# Maturing an Antibody Against a Basic Helical Surface on the Smaug SAM Domain

The target was the SAM domain of Protein Smaug homolog 1 from *Macaca fascicularis*, a small helical domain of a family known for binding RNA hairpins. The binder was an antibody Fv, with a heavy chain (HC) and a light chain (LC).

Target sequence: SGMKDVPAWLKSLRLHKYAALFSQMTYEEMMALTECQLEAQNVTKGARHKIVISIQKLKERQNLLKSLERDIIE

Starting binder, HC then LC: VH: EVKLEESGAELVRPGASVTLSCAASGYTFTSYDMHWVKQPPVGGLEWIGTLFTDDGDPAYNQNFKGRATLTADKSSSTAYMELRSLTSEDSAVYYCTRDMDGLGSDDDDLPMEYWGQGTSVTVSS VL: DIQMTQSPSSLSASLGGKVTITCQSSQDVHGFLGWYQHKPGKGPRLLIHYTSKLQPDIPSRFSGSGSGRDYSFSISNLEPEDTATYYCLQYLELPYTFGAGTKLELK

In silico complex, binder last:
Amino acid sequence: SGMKDVPAWLKSLRLHKYAALFSQMTYEEMMALTECQLEAQNVTKGARHKIVISIQKLKERQNLLKSLERDIIE
Amino acid sequence: EVKLEESGAELVRPGASVTLSCAASGYTFTSYDMHWVKQPPVGGLEWIGTLFTDDGDPAYNQNFKGRATLTADKSSSTAYMELRSLTSEDSAVYYCTRDMDGLGSDDDDLPMEYWGQGTSVTVSS
Amino acid sequence: DIQMTQSPSSLSASLGGKVTITCQSSQDVHGFLGWYQHKPGKGPRLLIHYTSKLQPDIPSRFSGSGSGRDYSFSISNLEPEDTATYYCLQYLELPYTFGAGTKLELK
């Protein structure tokens, strides 16, 4: 469900030139990306750093939302 | 040599529109995004938006969304910014600017380096 | 959006001296911070990118440092040509945001 928003997310980071790389992967693959995997795809140092940081921010946001939903239900 | 030549000074009335141009030379136009930055007479620099020159898609600062339109003509390597519904608060110098050159390490995430000379817009009643 | 708080708003300093300007971001910008010099009648000039990396032809008396949310910019051996307004810029993500600027005047 999150892959539909990836093009806009990439543009917010000015990394849309890497859109083809992301179009080839599942959401789970994207969330598991490491700098080593990105380096193997010839992603530049700054870009791979931004990608990994921004994925971690997405994970933290998701975890917070799950925690808040759990507290409300309980 | 990278050069960004901006259009000349504009004197306009409130409520009018203006279109500013930025003619790029010395590089492949679609290889770098083009940004626009406002310098008001009082206060600091403000990012207006970015035109993604490869597909023509824009991104805007919310303060300018709905009033600014960024476009380009790839055949003339010229970027344009239209500002609509002008008020005295829009009196400013407007710059177009391009990212710094990549030198093989961090070239996809580099800040703005090349700047036009600026276009002065004066909105007077 | 990421806010940048730049201090001080103005400085007066002596030739040959040293000044330090700071920027604090509302979120971690992970080093994606540049410093610009702006003189009247000219476009801004990029001095430093990625916290501490000097642009070509910028003298080593200009320096930058910092991490996380806290960044500093210094000019040593001040020269008359250093009279200008200085801005930080975060470029981690759009919207790009500048600090409010520091106006430096030399005696």

Residues are numbered sequentially along each chain as shown. All structures here were modelled, and whether a substitution strengthened, weakened or left binding unchanged was likewise judged by computation, never at the bench.

The site posed a problem of charge. The target offered Lys11, Arg14, Lys17, Lys45, Lys50 and Lys57, with small greasy patches such as Ile53 between them. A binder therefore needed acids to answer the positive charges and flat or apolar side chains to cover the rest. The starting design had both. In HC, Asp33 and Asp99 paired with target Arg14, Asp55 and Asp57 with Lys11, Asp108 with Lys17, and Asp109 with Lys50, while Phe52 lay against Lys11 and His16. In LC, Phe32 covered Gly46, His49 and Lys50, Leu94 sat over Ser12 and Arg14, and Glu93 paired with Lys57.

Each round below tested its substitutions on the current lead, the best design up to that point.

## Round 1: HC Gly104His, HC Asp108Tyr, LC Phe32Trp

HC Gly104, in CDR-H3, had no lasting contact with the target. Nearby HC Asp108 formed a salt bridge with Lys17 and also met Tyr18, Thr44 and Ala47. LC Phe32, in CDR-L1, lay over Gly46, His49 and Lys50.

Under these substitutions, the interface with the target was predicted to become stronger, and all three were carried into the current lead. Tyr108 gave up the salt bridge but spread over Arg14, Leu15, Lys17, Tyr18 and Ala47, with a hydrogen bond to the backbone of Lys17. Trp32 reached Ile53, while His104 only brushed Thr44. The larger aromatic surfaces probably helped, though the round did not separate the three.

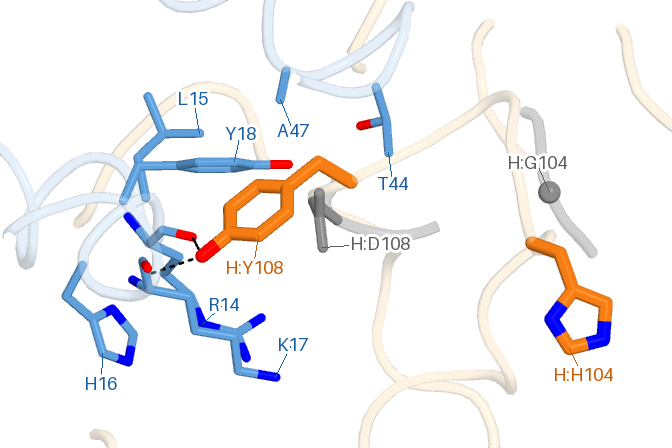
HC Asp108Tyr and HC Gly104His near target Arg14, Lys17, Tyr18 and Thr44, with the old side chains in gray, the new ones in orange and the target in blue. Only one of the repeated predictions is pictured each time, with dashes for its possible hydrogen bonds; some don't hold up in repeat predictions, and the text doesn't count them.

## Round 2: HC Ser105Arg, LC Trp32Met, LC Leu94Met

HC Ser105 lightly touched Thr44 and Lys45. LC Trp32 covered His49, Lys50 and Ile53. LC Leu94, in CDR-L3, lay on Ser12 and Arg14 and shared a backbone hydrogen bond with Ser12.

The predicted affinity of this binder moved sharply downward, so the current lead stood. Met94 kept every contact of Leu94, but Met32 held only Lys50, and Arg105 found no lasting partner. A likely factor was the loss of aromatic surface at LC 32.

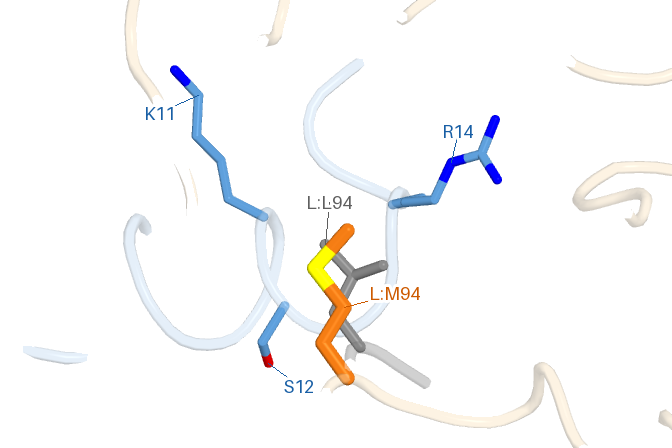
LC Leu94Met beside target Lys11, Ser12 and Arg14.

## Round 3: HC Phe52Ala, HC Tyr108Arg

HC Phe52, in CDR-H2, rested against Lys11 and His16. HC Tyr108 was the broad CDR-H3 contact gained in round 1.

Compared with the current lead, this pair was predicted to reduce affinity for the target by a wide margin, and it was dropped. Neither new side chain could be placed reliably. One plausible reason is charge: Arg108 put a positive group beside Arg14 and Lys17. Alanine also removed the ring at HC 52, and the two effects cannot be told apart.

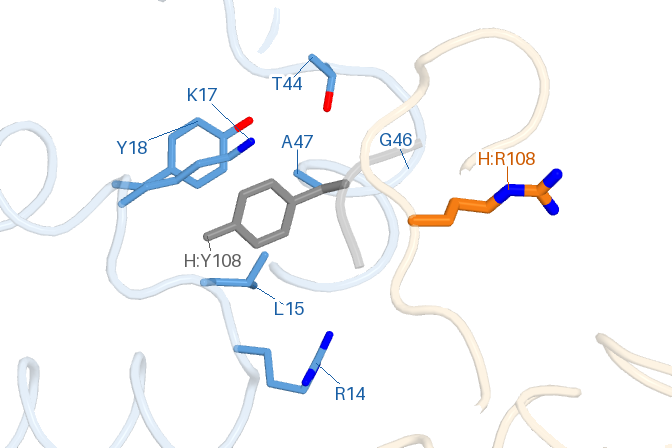
HC Tyr108Arg near target Arg14, Lys17, Tyr18 and Ala47.

## Round 4: HC Phe52Val, LC Tyr50Val

HC Phe52 again started against Lys11 and His16. LC Tyr50, in CDR-L2, made slight contact with His49.

In the model, the pair appeared to impair binding to the target severely, and the lead did not change. Neither valine had a dependable position, so there were no new contacts to interpret. Valine is smaller than either ring it replaced, which may have left the surface poorly covered.

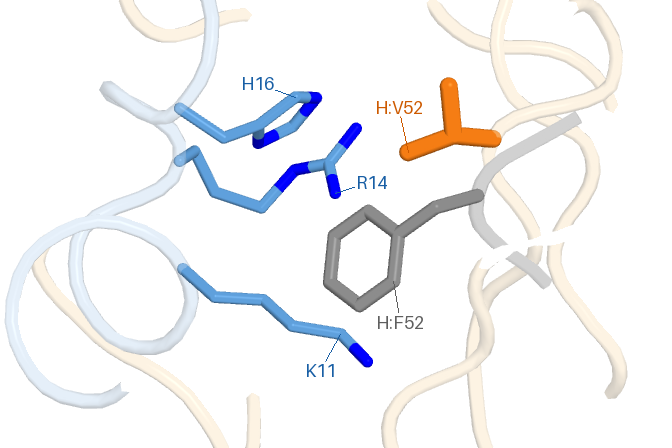
HC Phe52Val near target Lys11, Arg14 and His16.

## Round 5: HC Phe52Tyr, HC Asp99Glu, LC Gly31Asn

This round kept an aromatic ring at HC 52, where Phe52 met Lys11 and His16. HC Asp99, in CDR-H3, formed a salt bridge with Arg14. LC Gly31 had no steady contact.

The interface was predicted to become much weaker, and the lead was kept. Glu99 retained the salt bridge and Asn31 stayed idle, but Tyr52 lost Lys11 and only skimmed His16. The added polar hydroxyl may have suited this spot poorly, although the substitutions were not tested apart.

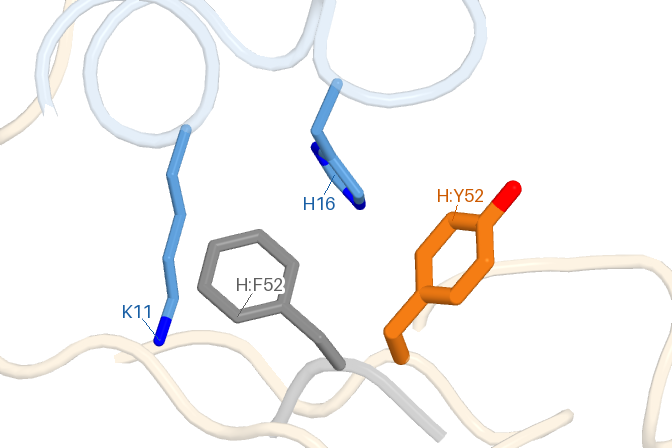
HC Phe52Tyr beside target Lys11 and His16.

## Round 6: HC Asp55Glu, LC His30Tyr, LC Tyr91Phe

HC Asp55, in CDR-H2, paired with Lys11. LC His30, in CDR-L1, lay against Ile53. LC Tyr91, in CDR-L3, had a marginal contact with Lys50.

The predicted affinity of this binder did not move appreciably, and the current lead was retained. Glu55 kept the salt bridge, Tyr30 held Ile53 and added Lys57, and Phe91 touched Lys50 as lightly as before. Each replacement resembled the original in charge or apolar character, which fits the flat result.

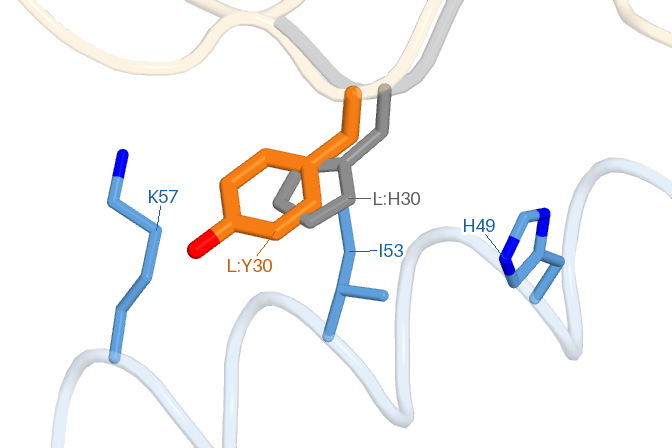
LC His30Tyr near target His49, Ile53 and Lys57.

## Round 7: HC His35Trp, HC Tyr108Trp, LC His30Ile

HC His35, in CDR-H1, sat against Arg14. HC Tyr108 spanned Arg14 to Ala47, and LC His30 lay on Ile53.

Compared with the current lead, the trio was predicted to reduce affinity for the target greatly, and none was kept. Ile30 still met Ile53, but Trp35 only grazed Arg14, and Trp108 lost its broad contact for a faint one with Gly46. LC Trp32 also let go of His49 and Ile53. New contacts elsewhere, including HC Leu103 on Lys17, did not compensate. Tryptophan's extra bulk may have been hard to fit at the HC positions.

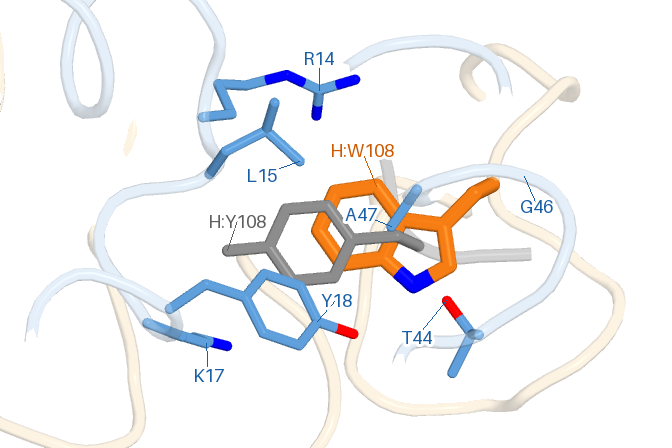
HC Tyr108Trp near target Arg14, Lys17, Tyr18 and Gly46.

## Round 8: HC Asp109Gly, LC Leu94Thr

HC Asp109, in CDR-H3, formed a salt bridge with Lys50. LC Leu94 covered Ser12 and Arg14 and shared its backbone hydrogen bond with Ser12.

The pair appeared, by prediction, to impair binding to the target strongly, so the lead stood. Gly109 contacted nothing, and Thr94 kept only a trace of contact with Ser12. HC Phe52 gained Arg14, but that did not offset the losses. Removing the acid opposite Lys50 was a probable cause, with the smaller, more polar Thr94 a possible second.

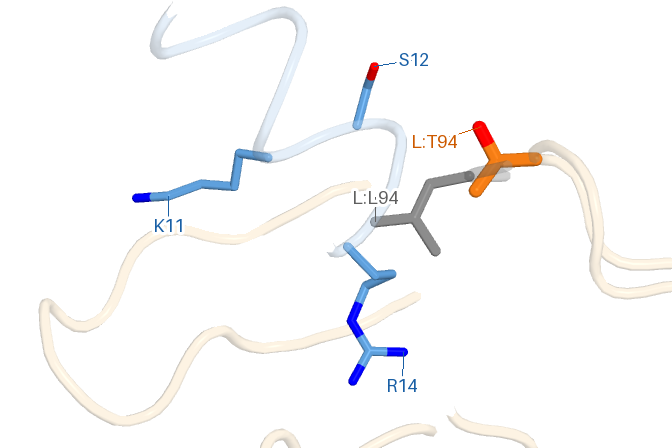
LC Leu94Thr beside target Lys11, Ser12 and Arg14.

## Round 9: HC Asp33Val, HC His35Leu

Both positions lie in CDR-H1 and both met Arg14: Asp33 through a salt bridge as well as close contact, His35 through contact alone.

The interface was predicted to become weaker, and the lead was unchanged. Val33 touched Arg14 and His16 only lightly, and Leu35 touched nothing steadily. HC Asp101 gained a salt bridge with Lys17, yet the balance remained unfavorable. Valine cannot answer arginine's charge, which likely mattered.

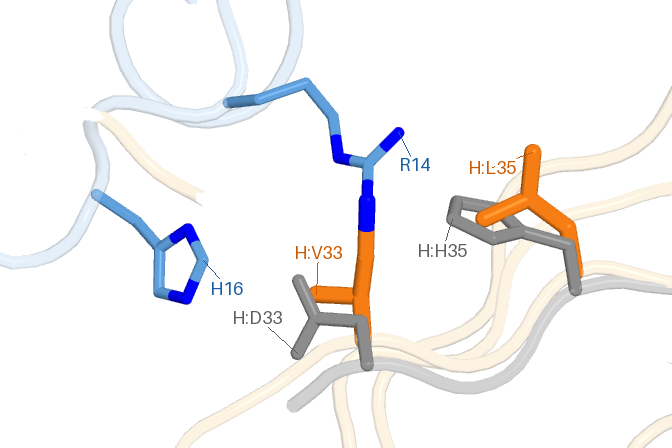
HC Asp33Val and HC His35Leu near target Arg14 and His16.

## Round 10: HC Asp54Tyr, HC Asp107Glu, LC Leu94Asp

HC Asp54 slightly touched His16, and HC Asp107 did the same with Thr44 and Gly46. LC Leu94 held its usual place over Ser12 and Arg14.

The predicted affinity of this binder moved far downward, and all three were discarded. None of the new side chains had a trustworthy position, so the contacts do not explain the result or show which substitution did the harm.

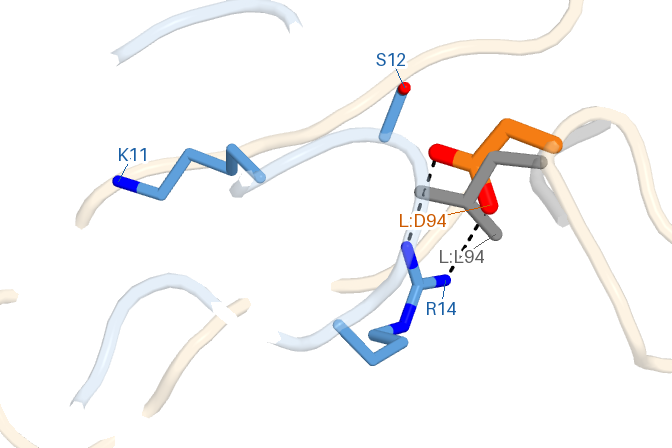
LC Leu94Asp beside target Lys11, Ser12 and Arg14.

## Round 11: HC Phe52Ser, HC Ser105Leu

HC Phe52 lay on Lys11 and His16, and HC Ser105 lightly touched Thr44 and Lys45.

Compared with the current lead, this pair was predicted to reduce affinity for the target, and it was not kept. Ser52 formed hydrogen bonds to Lys11 and His16, the backbone of Leu105 bonded to Thr44, and HC Leu103 reached Lys17 and Tyr18. HC Asp55, however, lost its salt bridge with Lys11. The small polar serine probably could not replace the surface of phenylalanine.

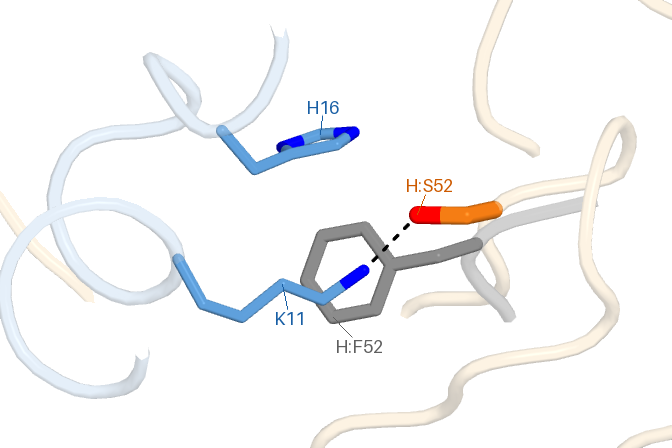
HC Phe52Ser beside target Lys11 and His16.

## Round 12: LC His30Tyr, LC Trp32Leu

LC His30 lay on Ile53, and LC Trp32 covered His49, Lys50 and Ile53. Tyr30 had already appeared in round 6.

Together they appeared, in the prediction, to impair binding to the target heavily, and the lead was kept. Tyr30 again met Ile53 and Lys57, but Leu32 held only Lys50, and LC Leu92 lost its contact with Lys50. Since Tyr30 had been part of a neutral round, the smaller, non-aromatic Leu32 is the likelier culprit.

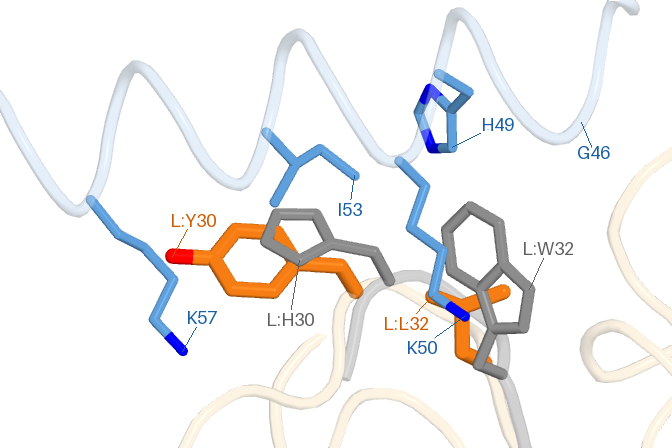
LC Trp32Leu and LC His30Tyr near target His49, Lys50, Ile53 and Lys57.

## Round 13: HC Ser105Asp, LC Trp32Ile

HC Ser105 lightly met Thr44 and Lys45, and LC Trp32 lay across His49, Lys50 and Ile53.

The interface was predicted to become weaker, leaving the lead in place. Asp105 made no lasting contact despite the nearby lysine, and Ile32 made none either. LC Leu92 again lost Lys50. The missing tryptophan surface is the plainest explanation.

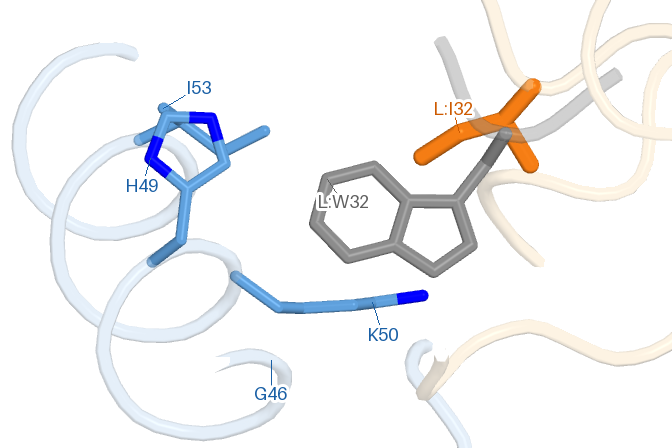
LC Trp32Ile near target Gly46, His49, Lys50 and Ile53.

## Round 14: HC Asp33Glu, HC Asp99Gly, LC Trp32Ile

HC Asp33 and HC Asp99 both formed salt bridges with Arg14. LC Trp32 held its three-residue patch.

The predicted affinity of this binder moved steeply downward, and the lead survived. Glu33 kept the contact and salt bridge of Asp33, but Gly99 lost its pairing and Ile32 merely brushed Ile53. Losing one acid and one large aromatic together plausibly accounts for the drop, in unknown shares.

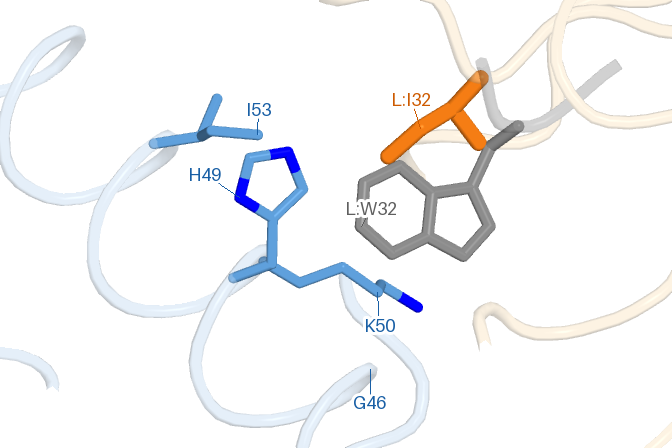
LC Trp32Ile near target Gly46, His49, Lys50 and Ile53.

## Round 15: HC Pro58Ala, LC Tyr91His

HC Pro58, in CDR-H2, had no steady contact with the target. LC Tyr91 touched Lys50 only slightly.

Compared with the current lead, the pair was predicted to enhance affinity for the target, and both substitutions joined the lead. Ala58 still made no contact. The backbone of His91 formed a hydrogen bond to Lys50, and HC Asp101 gained a salt bridge with Lys17. These additions fit the gain, but they do not show what either new side chain contributed.

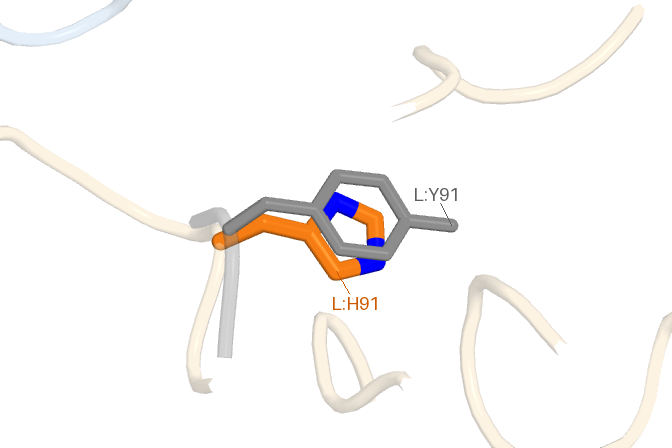
LC Tyr91His, with no target residue close enough to be drawn.

## Round 16: HC Asp33Leu, LC Trp32Phe

In the new lead, HC Asp33 met Arg14 through contact and a salt bridge, and also hydrogen-bonded to His16. LC Trp32 covered His49, Lys50 and Ile53.

The pair appeared, by prediction, to impair binding to the target, and the lead remained. Leu33 still lay on Arg14 and His16 but without the salt bridge. Phe32 kept His49 and Lys50 but lost Ile53. HC Tyr108 also lost a hydrogen bond to His49. The absent negative charge at HC 33 was a likely contributor.

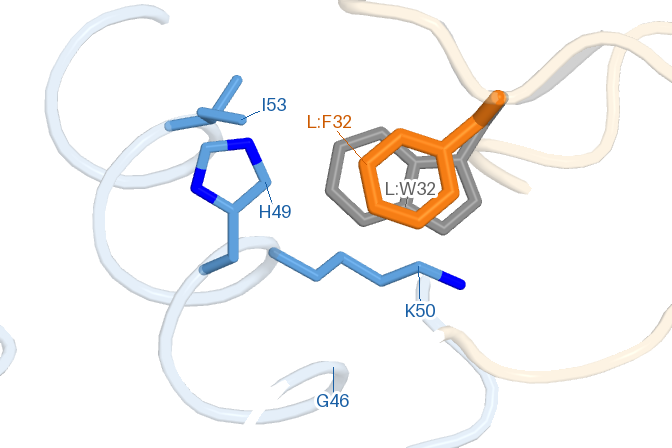
LC Trp32Phe near target Gly46, His49, Lys50 and Ile53.

## Round 17: HC Phe52Gly, LC His30Met, LC Glu93Ser

HC Phe52 lay on Lys11 and His16, LC His30 on Ile53, and LC Glu93, in CDR-L3, formed a salt bridge with Lys57.

The interface was predicted to become much weaker, and the lead was not replaced. No new side chain could be placed with confidence. Glycine has no side chain to cover the surface and serine no charge for Lys57, so either could have contributed.

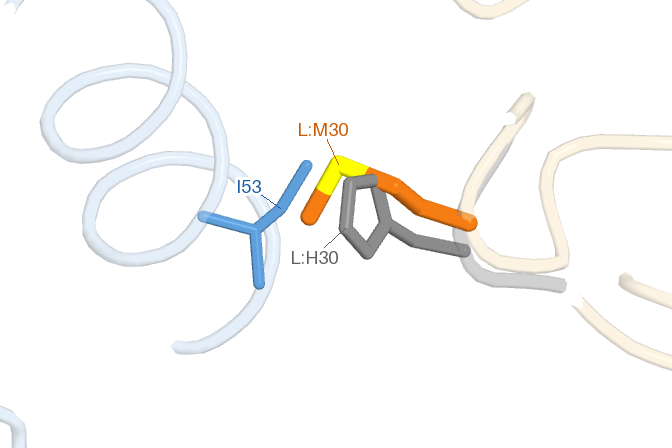
LC His30Met near target Ile53, with the variant laid onto the earlier design's pose.

## The Final Design

The best design was the lead from round 15, carrying HC Pro58Ala, HC Gly104His, HC Asp108Tyr, LC Phe32Trp and LC Tyr91His. It was predicted to bind far better than the start.

Final binder, HC then LC: VH: EVKLEESGAELVRPGASVTLSCAASGYTFTSYDMHWVKQPPVGGLEWIGTLFTDDGDAAYNQNFKGRATLTADKSSSTAYMELRSLTSEDSAVYYCTRDMDGLHSDDYDLPMEYWGQGTSVTVSS VL: DIQMTQSPSSLSASLGGKVTITCQSSQDVHGWLGWYQHKPGKGPRLLIHYTSKLQPDIPSRFSGSGSGRDYSFSISNLEPEDTATYYCLQHLELPYTFGAGTKLELK

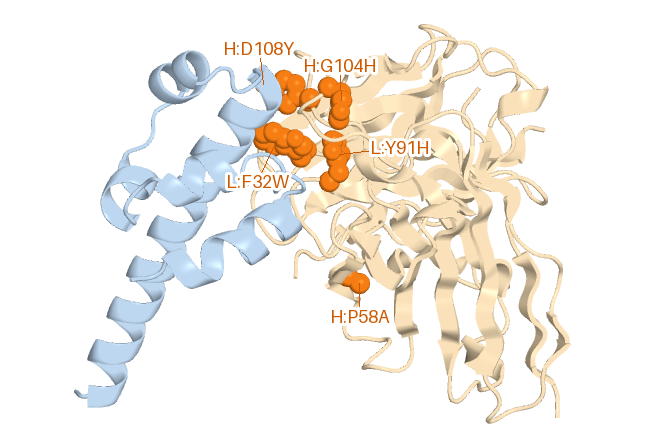
The whole final complex, with the target in pale blue, the binder in pale orange and the side chains that differ from the start as orange spheres.

## What This Target Wants from a Binder

The predictions favored acids facing the basic surface. In HC, that meant Asp33 and Asp99 for Arg14, Asp55 and Asp57 for Lys11, Asp101 for Lys17 and Asp109 for Lys50; in LC, Glu93 for Lys57. Glutamate kept the salt bridge at HC 33, 55 and 99, but only the round with Glu55 held its ground, so length may matter at the other two. Uncharged replacements at HC 33, 99 and 109 and at LC 93 all came in losing rounds.

They also favored specific aromatics. HC 52 wanted phenylalanine: alanine, valine, glycine, serine and even tyrosine all fell in losing rounds. LC 32 favored tryptophan over phenylalanine, methionine, leucine and isoleucine. At HC 108, tyrosine came in with a gain, while arginine and tryptophan accompanied large losses. These substitutions always had company, so the evidence is repeated rather than isolated.

LC 94 was best left as leucine, although methionine kept its contacts and may not have been at fault. LC 30 needed something that could lie on Ile53, and tyrosine looked tolerable there. LC 91 seemed permissive, and its useful hydrogen bond came from the backbone. At HC 105, no replacement tried came with a gain.

The things to avoid, on these predictions, were stripping acids from the basic patch, adding positive charge beside it, and trimming the large rings at HC 52 and LC 32.